The target is nucleoside diphosphate kinase.

Target sequence: MDRTFVMIKPDGVQRGQVGGIVSRFEAKGLKLVAARFEVLPESRVIEQYQEHLSKPFFPSLKSYIRGGPCFLMVWEGRNVVAIVRKMIGATNPQEAAPGTIRGDFGIDIGRNVIHASDSPESAAREIGIHFKPAELFAYTRVDESVVYEY

Starting minibinder sequence: MDKFKVVKEKFNLNDEETKKMVNDILDYAEYHFGYLDIKAGMKASGMSEEELEKELDKLFMEWMEDFVANQ

Predicted complex (target, then binder):
Amino acid sequence: MDRTFVMIKPDGVQRGQVGGIVSRFEAKGLKLVAARFEVLPESRVIEQYQEHLSKPFFPSLKSYIRGGPCFLMVWEGRNVVAIVRKMIGATNPQEAAPGTIRGDFGIDIGRNVIHASDSPESAAREIGIHFKPAELFAYTRVDESVVYEY
Amino acid sequence: MDKFKVVKEKFNLNDEETKKMVNDILDYAEYHFGYLDIKAGMKASGMSEEELEKELDKLFMEWMEDFVANQ
Repeated sequence: MDRTFVMIKPDGVQRGQVGGIVSRFEAKGLKLVAARFEVLPESRVIEQYQEHLSKPFFPSLKSYIRGGPCFLMVWEGRNVVAIVRKMIGATNPQEAAPGTIRGDFGIDIGRNVIHASDSPESAAREIGIHFKPAELFAYTRVDESVVYEY
Repeated sequence: MDKFKVVKEKFNLNDEETKKMVNDILDYAEYHFGYLDIKAGMKASGMSEEELEKELDKLFMEWMEDFVANQ
């Protein structure tokens, strides 16, 4: 079982999409193992976007992402990085298929609602930035035997 | 800049291939570099539309080259 990082962006929170998005991941059979609702602390924005620290746009990026609360999550499942990216849909909401989060909830590319890790390597890094090991919970859902075939 | 025309000509693609590649480059830029949050931040900081387009064109060219190099 793999883990991925997911963040509902400030625009997704403002649109009241938190509950609908969480419901989709649970309905898929993915297991929630961590969550936090917060305005990102400056230190974690710096760590998340460390490659941009010297760029002229970094102050505006930092101000933008810290302009409101995000909903941060870690989801667990078989091939979860790829599954979550597929459920989110294309980066441009107007190109995202109906049935995807961006296709159903987004309109404009600059308001694309949600972020998720693009690879297992990125997932491990992003989870480590935003969550301590003690904040990640190991537990078994009672429905695992009907979600997965072994 | 017309990203569709630039990508079509650079890689000698038909229209459907070009649309797919532009979307793949944008997806790569978003997931690897946070393209849309960068764009949104620059707009919110009061950058003019002309300056914004110029900076985003530079970034798109850099990210396209990074995308190709890592495929």

All structures and binding effects described here are computed predictions, not experimental measurements.

Are the binder swaps Asp37 to Asn and Ile38 to Phe, both in helix 3, tolerated without loss of predicted affinity?

Result: No, predicted affinity falls sharply. In the starting design, Asp37 forms a salt bridge with target Lys9, while Ile38 rests against target His52, Phe57 and Leu61. The variant cannot be placed reliably on the target. Lost charge, added bulk or both could be responsible. The starting design remains the template, the best design so far, on which each step builds.

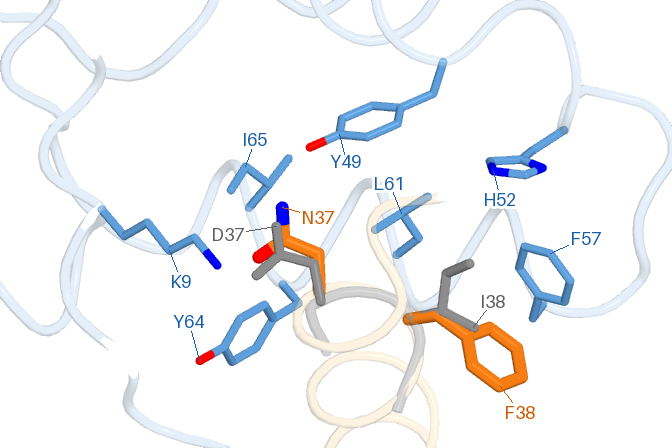
Asp37 to Asn and Ile38 to Phe are overlaid on the earlier pose, with old side chains gray, new ones orange and target residues, including Lys9, His52 and Phe57, blue. Here and below, any dashes link polar atoms that lie close in one sampled model; a bond that most other predictions lack is treated as absent in the text.

Could you check whether Tyr31 to Gln in helix 2, with Leu36 to Ala and Ala40 to Leu in helix 3, gives the target a stronger predicted partner?

Result: No, a weaker one is predicted, and the template stays. Tyr31 lies against target Arg85, Ala116 and Asp118, Leu36 against Ile109 and Asn112, and Ala40 against Tyr64. With all of these patches altered and no dependable pose for the variant, no single swap can be blamed.

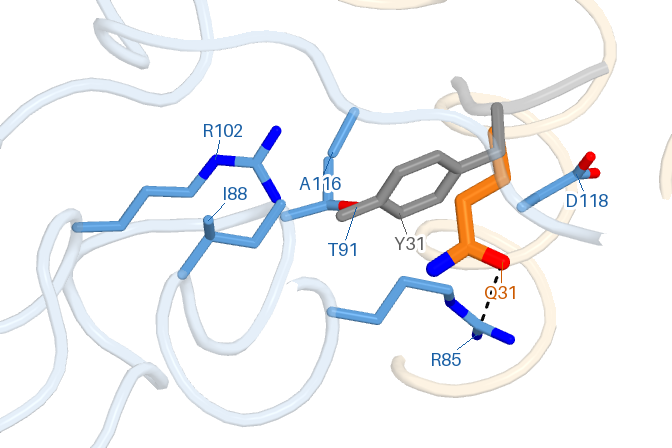
Tyr31 to Gln is shown near target Arg85, Ala116 and Asp118.

Does pairing His32 to Lys with Phe33 to His, in helix 2, improve predicted binding, or is it a liability?

Result: It improves predicted binding, and both swaps enter the template. Lys32 gives up the hydrogen bond from His32 to target Asp118. His33 keeps the backbone hydrogen bond to target His52 and adds packing and a hydrogen bond with Glu51, so a polar ring may suit this spot, though its effect is not isolated. Elsewhere, binder Trp63 gains contact with target His52, and binder Leu36 loses target Asn112.

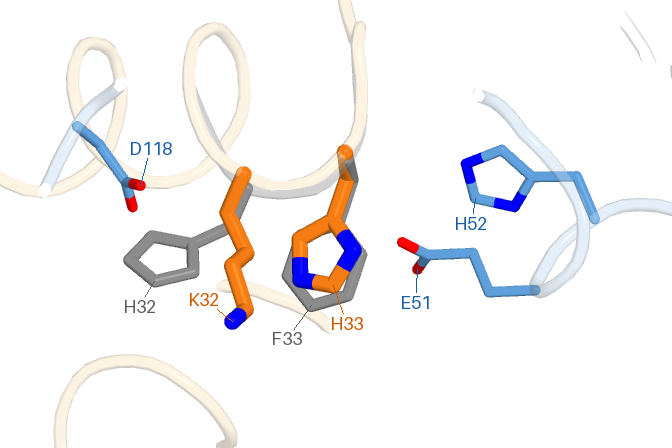
His32 to Lys and Phe33 to His appear with target Glu51, His52 and Asp118.

Is a variant with Lys19 to Ala in helix 2 and Asp37 to Glu worth synthesizing if your goal is tighter binding?

Result: No, it is predicted to bind far worse, so neither swap is kept. The template has salt bridges from Lys19 to target Glu95 and from Asp37 to target Lys9, while the variant has no trustworthy pose. Alanine cannot form the first bridge, and glutamate may be too long for the second site.

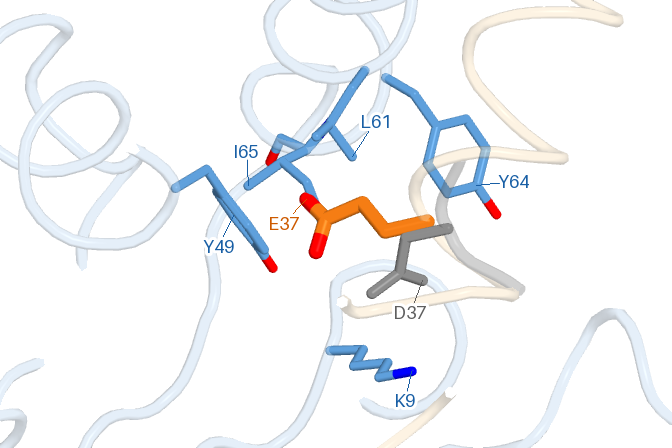
Asp37 to Glu is laid onto the earlier pose beside target Lys9, Tyr49 and Ile65.

Would Glu30 to Asp, in helix 2, be considered an affinity-maturing change?

Result: Yes, it matures predicted affinity and joins the template. Asp30 still touches target Thr91 and hydrogen-bonds to Asn112, but the salt bridge to Lys9 is gone. The shorter acid may fit with less strain, although the contacts alone do not explain the gain.

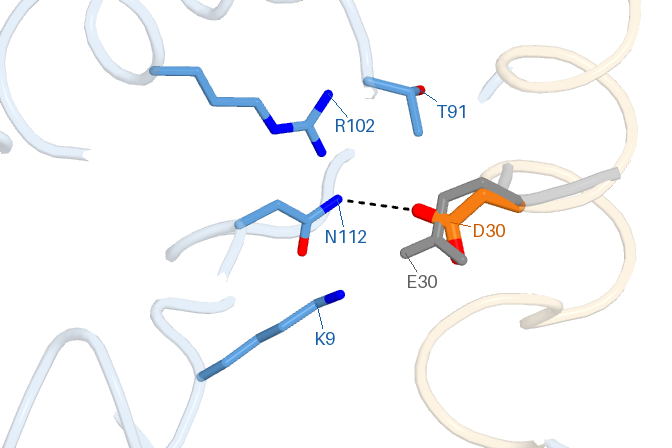
Glu30 to Asp is shown among target Lys9, Thr91, Arg102 and Asn112.

Can helix 2 tolerate Leu26 to Ser, Asp27 to Glu and Asp30 to Gln without losing predicted affinity?

Result: No, the predicted loss is large, and the template stands. Leu26 only grazes the target, but Asp27 hydrogen-bonds to target Thr91, including its backbone, and Asp30 to Asn112. The variant's placement is uncertain. Lengthening both aspartates and neutralizing one may upset these bonds, which depend on precise distances.

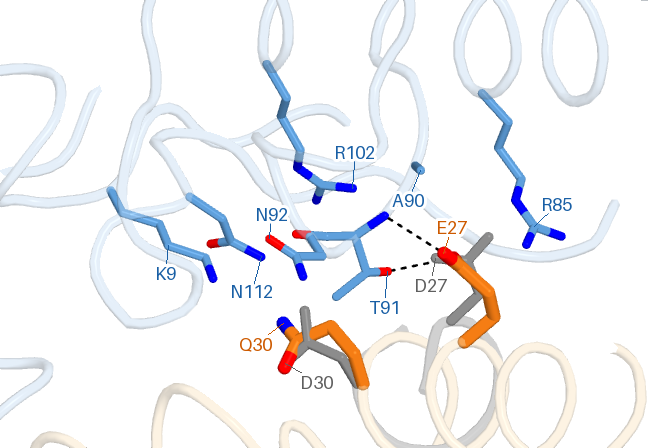
Asp27 to Glu and Asp30 to Gln appear near target Thr91, Arg102 and Asn112.

Would Ile38 to Leu, with Leu59 to Met in helix 4, give the target a stronger partner than the template?

Result: No, the modelled partner is weaker and is set aside. Met59 preserves the contact with target Phe57, whereas Leu38 retains target His52 and Phe57 but loses Leu61. Isoleucine's branching may fit this largely nonpolar patch better. New hydrogen bonds elsewhere, to target Gly89 and Tyr49, apparently do not compensate.

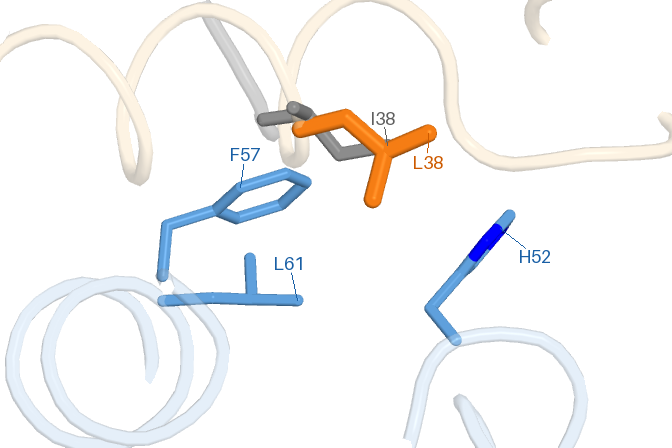
Ile38 to Leu is shown against target His52, Phe57 and Leu61.

Does Gly41 to Arg, in helix 3, improve binding, or is it a liability?

Result: It is a severe predicted liability, so glycine stays. Gly41 lightly brushes target Ser60, Leu61 and Tyr64, and no reliable pose emerges with arginine. The helix probably passes too close to the target to admit a long, charged side chain.

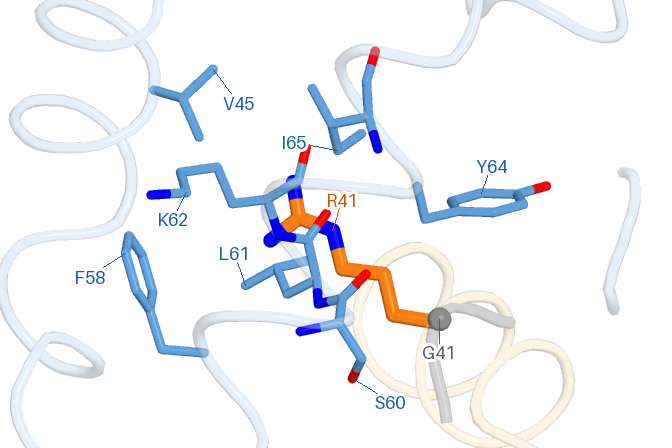
Gly41 to Arg is overlaid on the earlier pose near target Ser60, Leu61 and Tyr64.

If you want tighter binding, is it worth making the variant with Leu26 to Tyr, Ile38 to Val and Leu59 to Gln?

Result: No, it is expected to bind worse, and the template is unchanged. Position 26 remains marginal, the smaller Val38 no longer reaches target Leu61, and Gln59 leaves target Phe57 for a glancing contact with Lys55. Thinner hydrophobic packing is a plausible cause, though other contacts also shift.

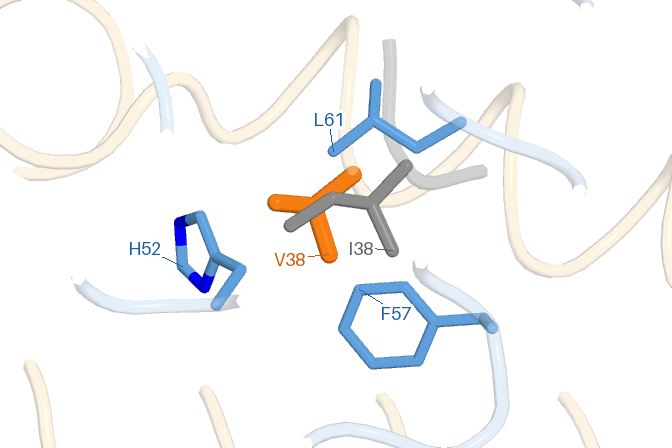
Ile38 to Val appears with target His52, Phe57 and Leu61.

Would Ile38 to Phe on its own count as affinity maturation?

Result: No, it erodes predicted affinity, and isoleucine stays. The ring keeps target His52, Phe57 and Leu61 and adds Lys55 and Phe58. However, binder Leu59 loses target Phe57, and binder His33 trades its hydrogen bond to target Glu51 for one to His52. The extra bulk seems to gain contacts by disturbing its neighbors.

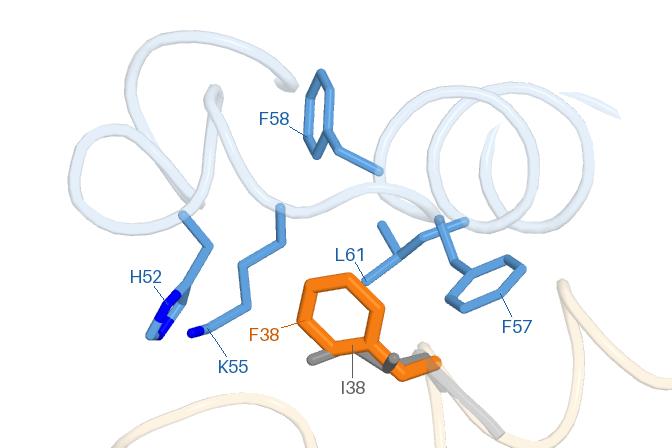
Ile38 to Phe is shown among target His52, Lys55, Phe57, Phe58 and Leu61.

Are Lys32 to Thr and, in helix 3, Met42 to Lys tolerated with affinity intact?

Result: No, computed affinity drops steeply, and both are discarded. Lys32 only skims target Glu51, Asp118 and Ser122, while Met42 leans on target Phe57. The variant has no convincing pose. Removing a positive charge near acids could hurt, as could adding one beside a nonpolar ring.

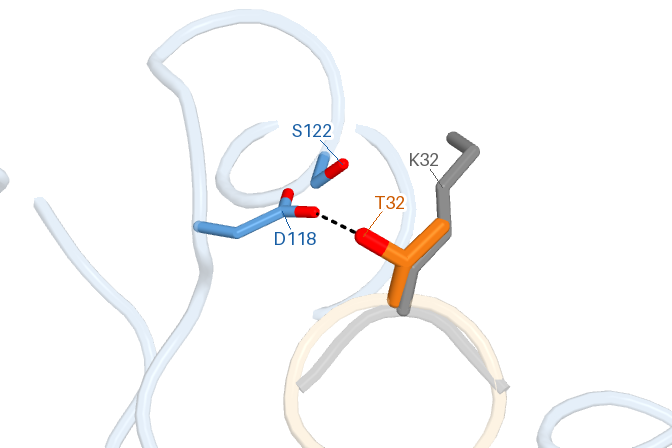
Lys32 to Thr appears beside target Asp118 and Ser122.

Can you tell whether Asp30 to Leu with Gly41 to Ile makes a stronger partner for the target?

Result: The predicted partner is far weaker, so the template holds. Leucine's side chain cannot replace the hydrogen bond from Asp30 to target Asn112, and isoleucine may crowd the surface around target Leu61, as suspected for arginine. Without a dependable pose, both explanations remain tentative.

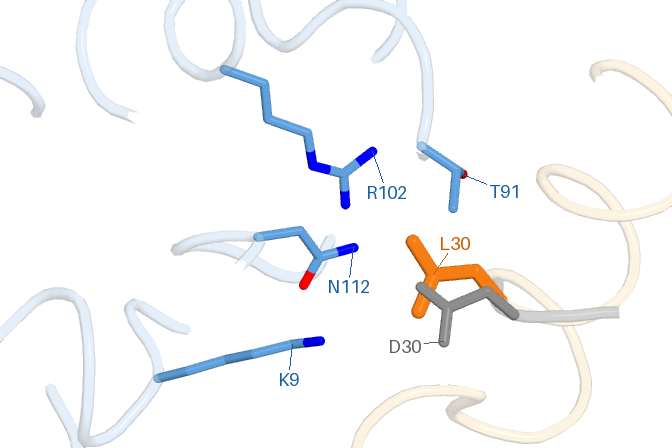
Asp30 to Leu is laid onto the earlier pose near target Thr91, Arg102 and Asn112.

Is Lys32 to Tyr a help to binding or a liability?

Result: It is a major liability in the prediction, and lysine stays. Tyrosine packs against target Asp118, which lysine only grazes, and binder Asp37 gains a hydrogen bond to target Tyr49. These contacts do not explain the loss. A positive charge may be useful near target Glu51 and Asp118 even without close contact.

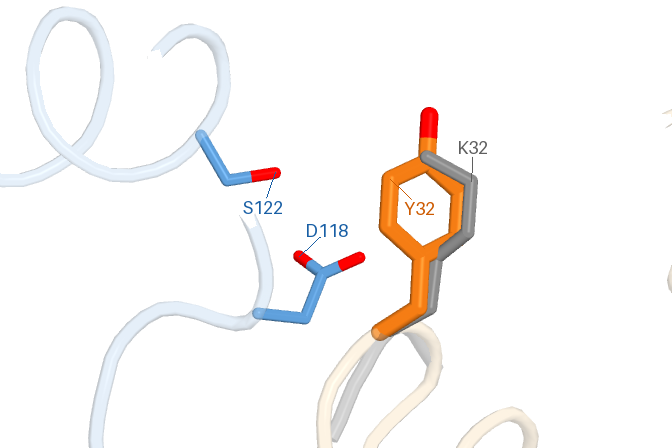
Lys32 to Tyr is shown with target Asp118 and Ser122.

Does a variant with Leu36 to Met and, in helix 4, Trp63 to Phe merit synthesis for tighter binding?

Result: Likely yes, since predicted binding improves, and it becomes the template. Flexible Met36 keeps target Thr91 and Ile109 and also reaches Asn112, while Phe63 holds target His52 with a smaller ring. Binder Asp30 gains a salt bridge to target Arg102, Tyr31 a hydrogen bond to the target's Gly89 backbone, and Lys32 packing with target Asp118. The credit cannot be divided between the swaps.

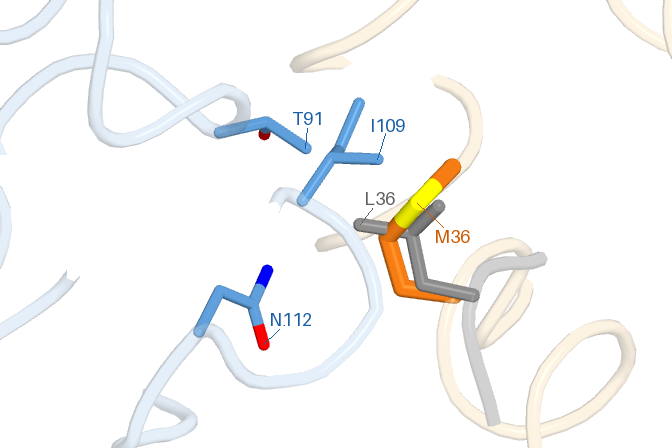
Leu36 to Met appears against target Thr91, Ile109 and Asn112.

Is Lys39 to Arg, in helix 3, an affinity-maturing swap?

Result: No, predicted affinity stays about flat, and the template keeps lysine at this step. Lysine brushes target Ile109, and arginine brushes both Ile109 and Gly110. Exchanging one positive side chain for another probably matters little at so loosely engaged a position.

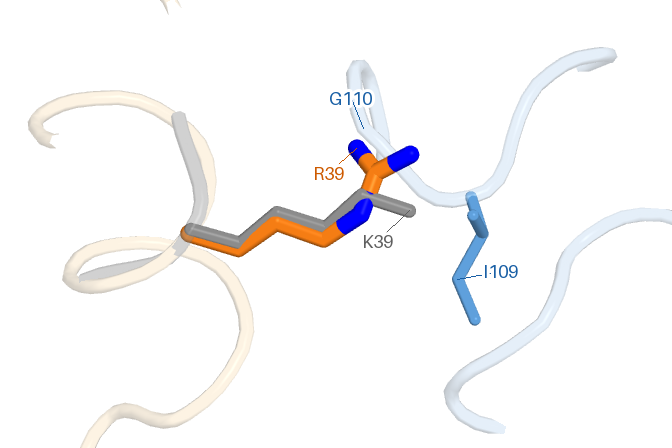
Lys39 to Arg is shown near target Ile109 and Gly110.

Does the binder tolerate Asn23 to Tyr in helix 2, together with Tyr31 to Phe and Lys39 to Arg, without loss of affinity?

Result: Yes, predicted affinity even improves, and all three enter the template. Tyr23 lies against target Glu95 as asparagine does, although binder Lys19 loses its salt bridge there. Phe31 gives up hydrogen bonds to target Gly89 and Arg102, keeps Arg85, Ala116 and Asp118, and adds Ile88, suggesting that a nonpolar ring suits the site. Since Arg39 is neutral alone, the gain probably involves one or both aromatic swaps.

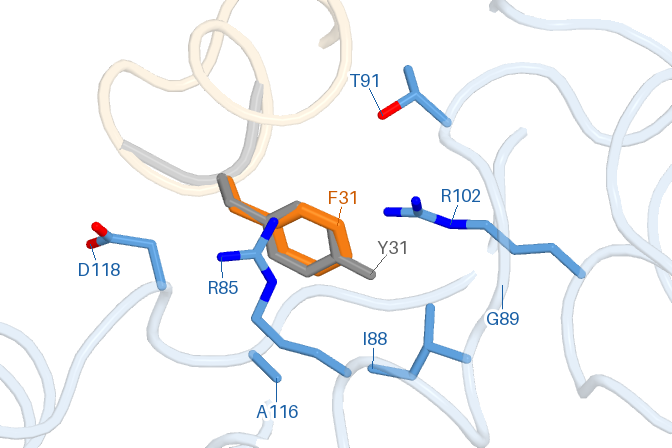
Tyr31 to Phe appears among target Arg85, Ile88, Ala116 and Asp118.

Could you judge whether Asp30 to Glu with Phe31 to Leu offers the target a stronger partner than the template?

Result: It offers a much weaker one in the model and is not kept. Glu30 retains the aspartate's contacts and adds a salt bridge to target Lys9, while Leu31 loses target Ile88 and Ala116. Both the reduced packing and the longer acid, already less favored here, may contribute.

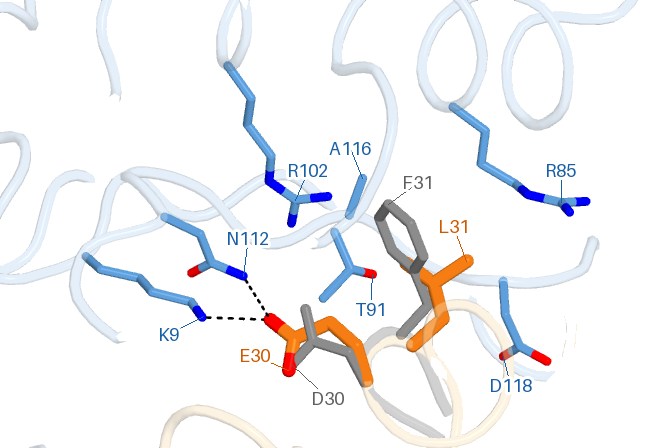
Asp30 to Glu and Phe31 to Leu are shown with target Lys9, Arg85, Arg102 and Ala116.

Does Met42 to Glu strengthen binding, or work against it?

Result: It works strongly against predicted binding, so methionine stays. Glu42 still touches target Phe57, while binder His33 loses its packing with target Glu51. The likely cost is holding a charge against a hydrophobic ring, which also fits the step that includes Met42 to Lys.

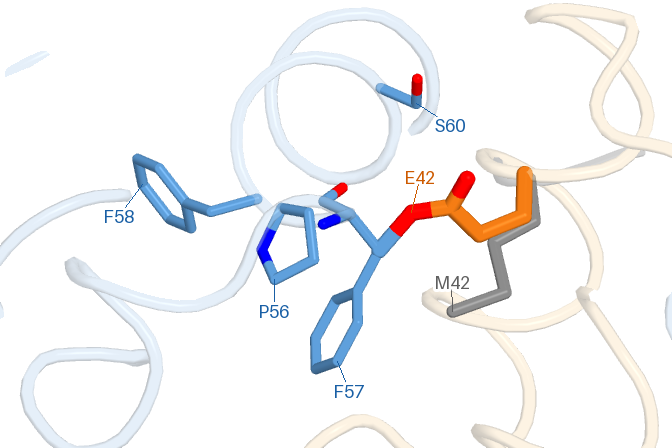
Met42 to Glu appears near target Pro56, Phe57, Phe58 and Ser60.

The best design overall is predicted to bind far better than the start. It carries Asn23 to Tyr, Glu30 to Asp, Tyr31 to Phe, His32 to Lys, Phe33 to His, Leu36 to Met, Lys39 to Arg and Trp63 to Phe.

Final sequence: MDKFKVVKEKFNLNDEETKKMVYDILDYADFKHGYMDIRAGMKASGMSEEELEKELDKLFMEFMEDFVANQ

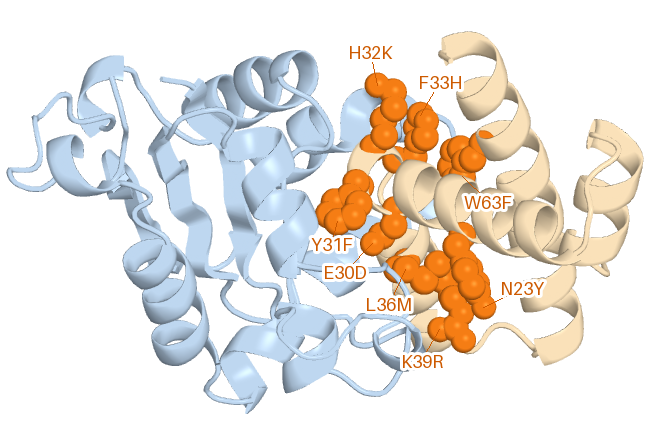
The final complex shows the target in pale blue, the binder in pale orange and side chains that differ from the start as orange spheres.

For this target, the predictions favor short acids at the binder's polar anchors: Asp27 for target Thr91, Asp30 for Arg102 and Asn112, and Asp37 for Lys9 and Tyr49. They favor binder Lys32 and His33 near the target's acidic Asp118 and Glu51. The preferred packing uses an aromatic ring at binder position 31 against target Ile88 and Ala116, Met36 against target Ile109, and nonpolar Ile38, Met42, Leu59 and Phe63 over the target patch of His52, Phe57 and Leu61. Several of these preferences rest on combined swaps.

The predictions argue against charge at binder position 42, bulk in place of Gly41, reshaping Ile38, replacing Lys32 with a neutral residue, and lengthening or neutralizing the aspartates. Here, a side chain of suitable size and charge appears to matter more than an extra contact.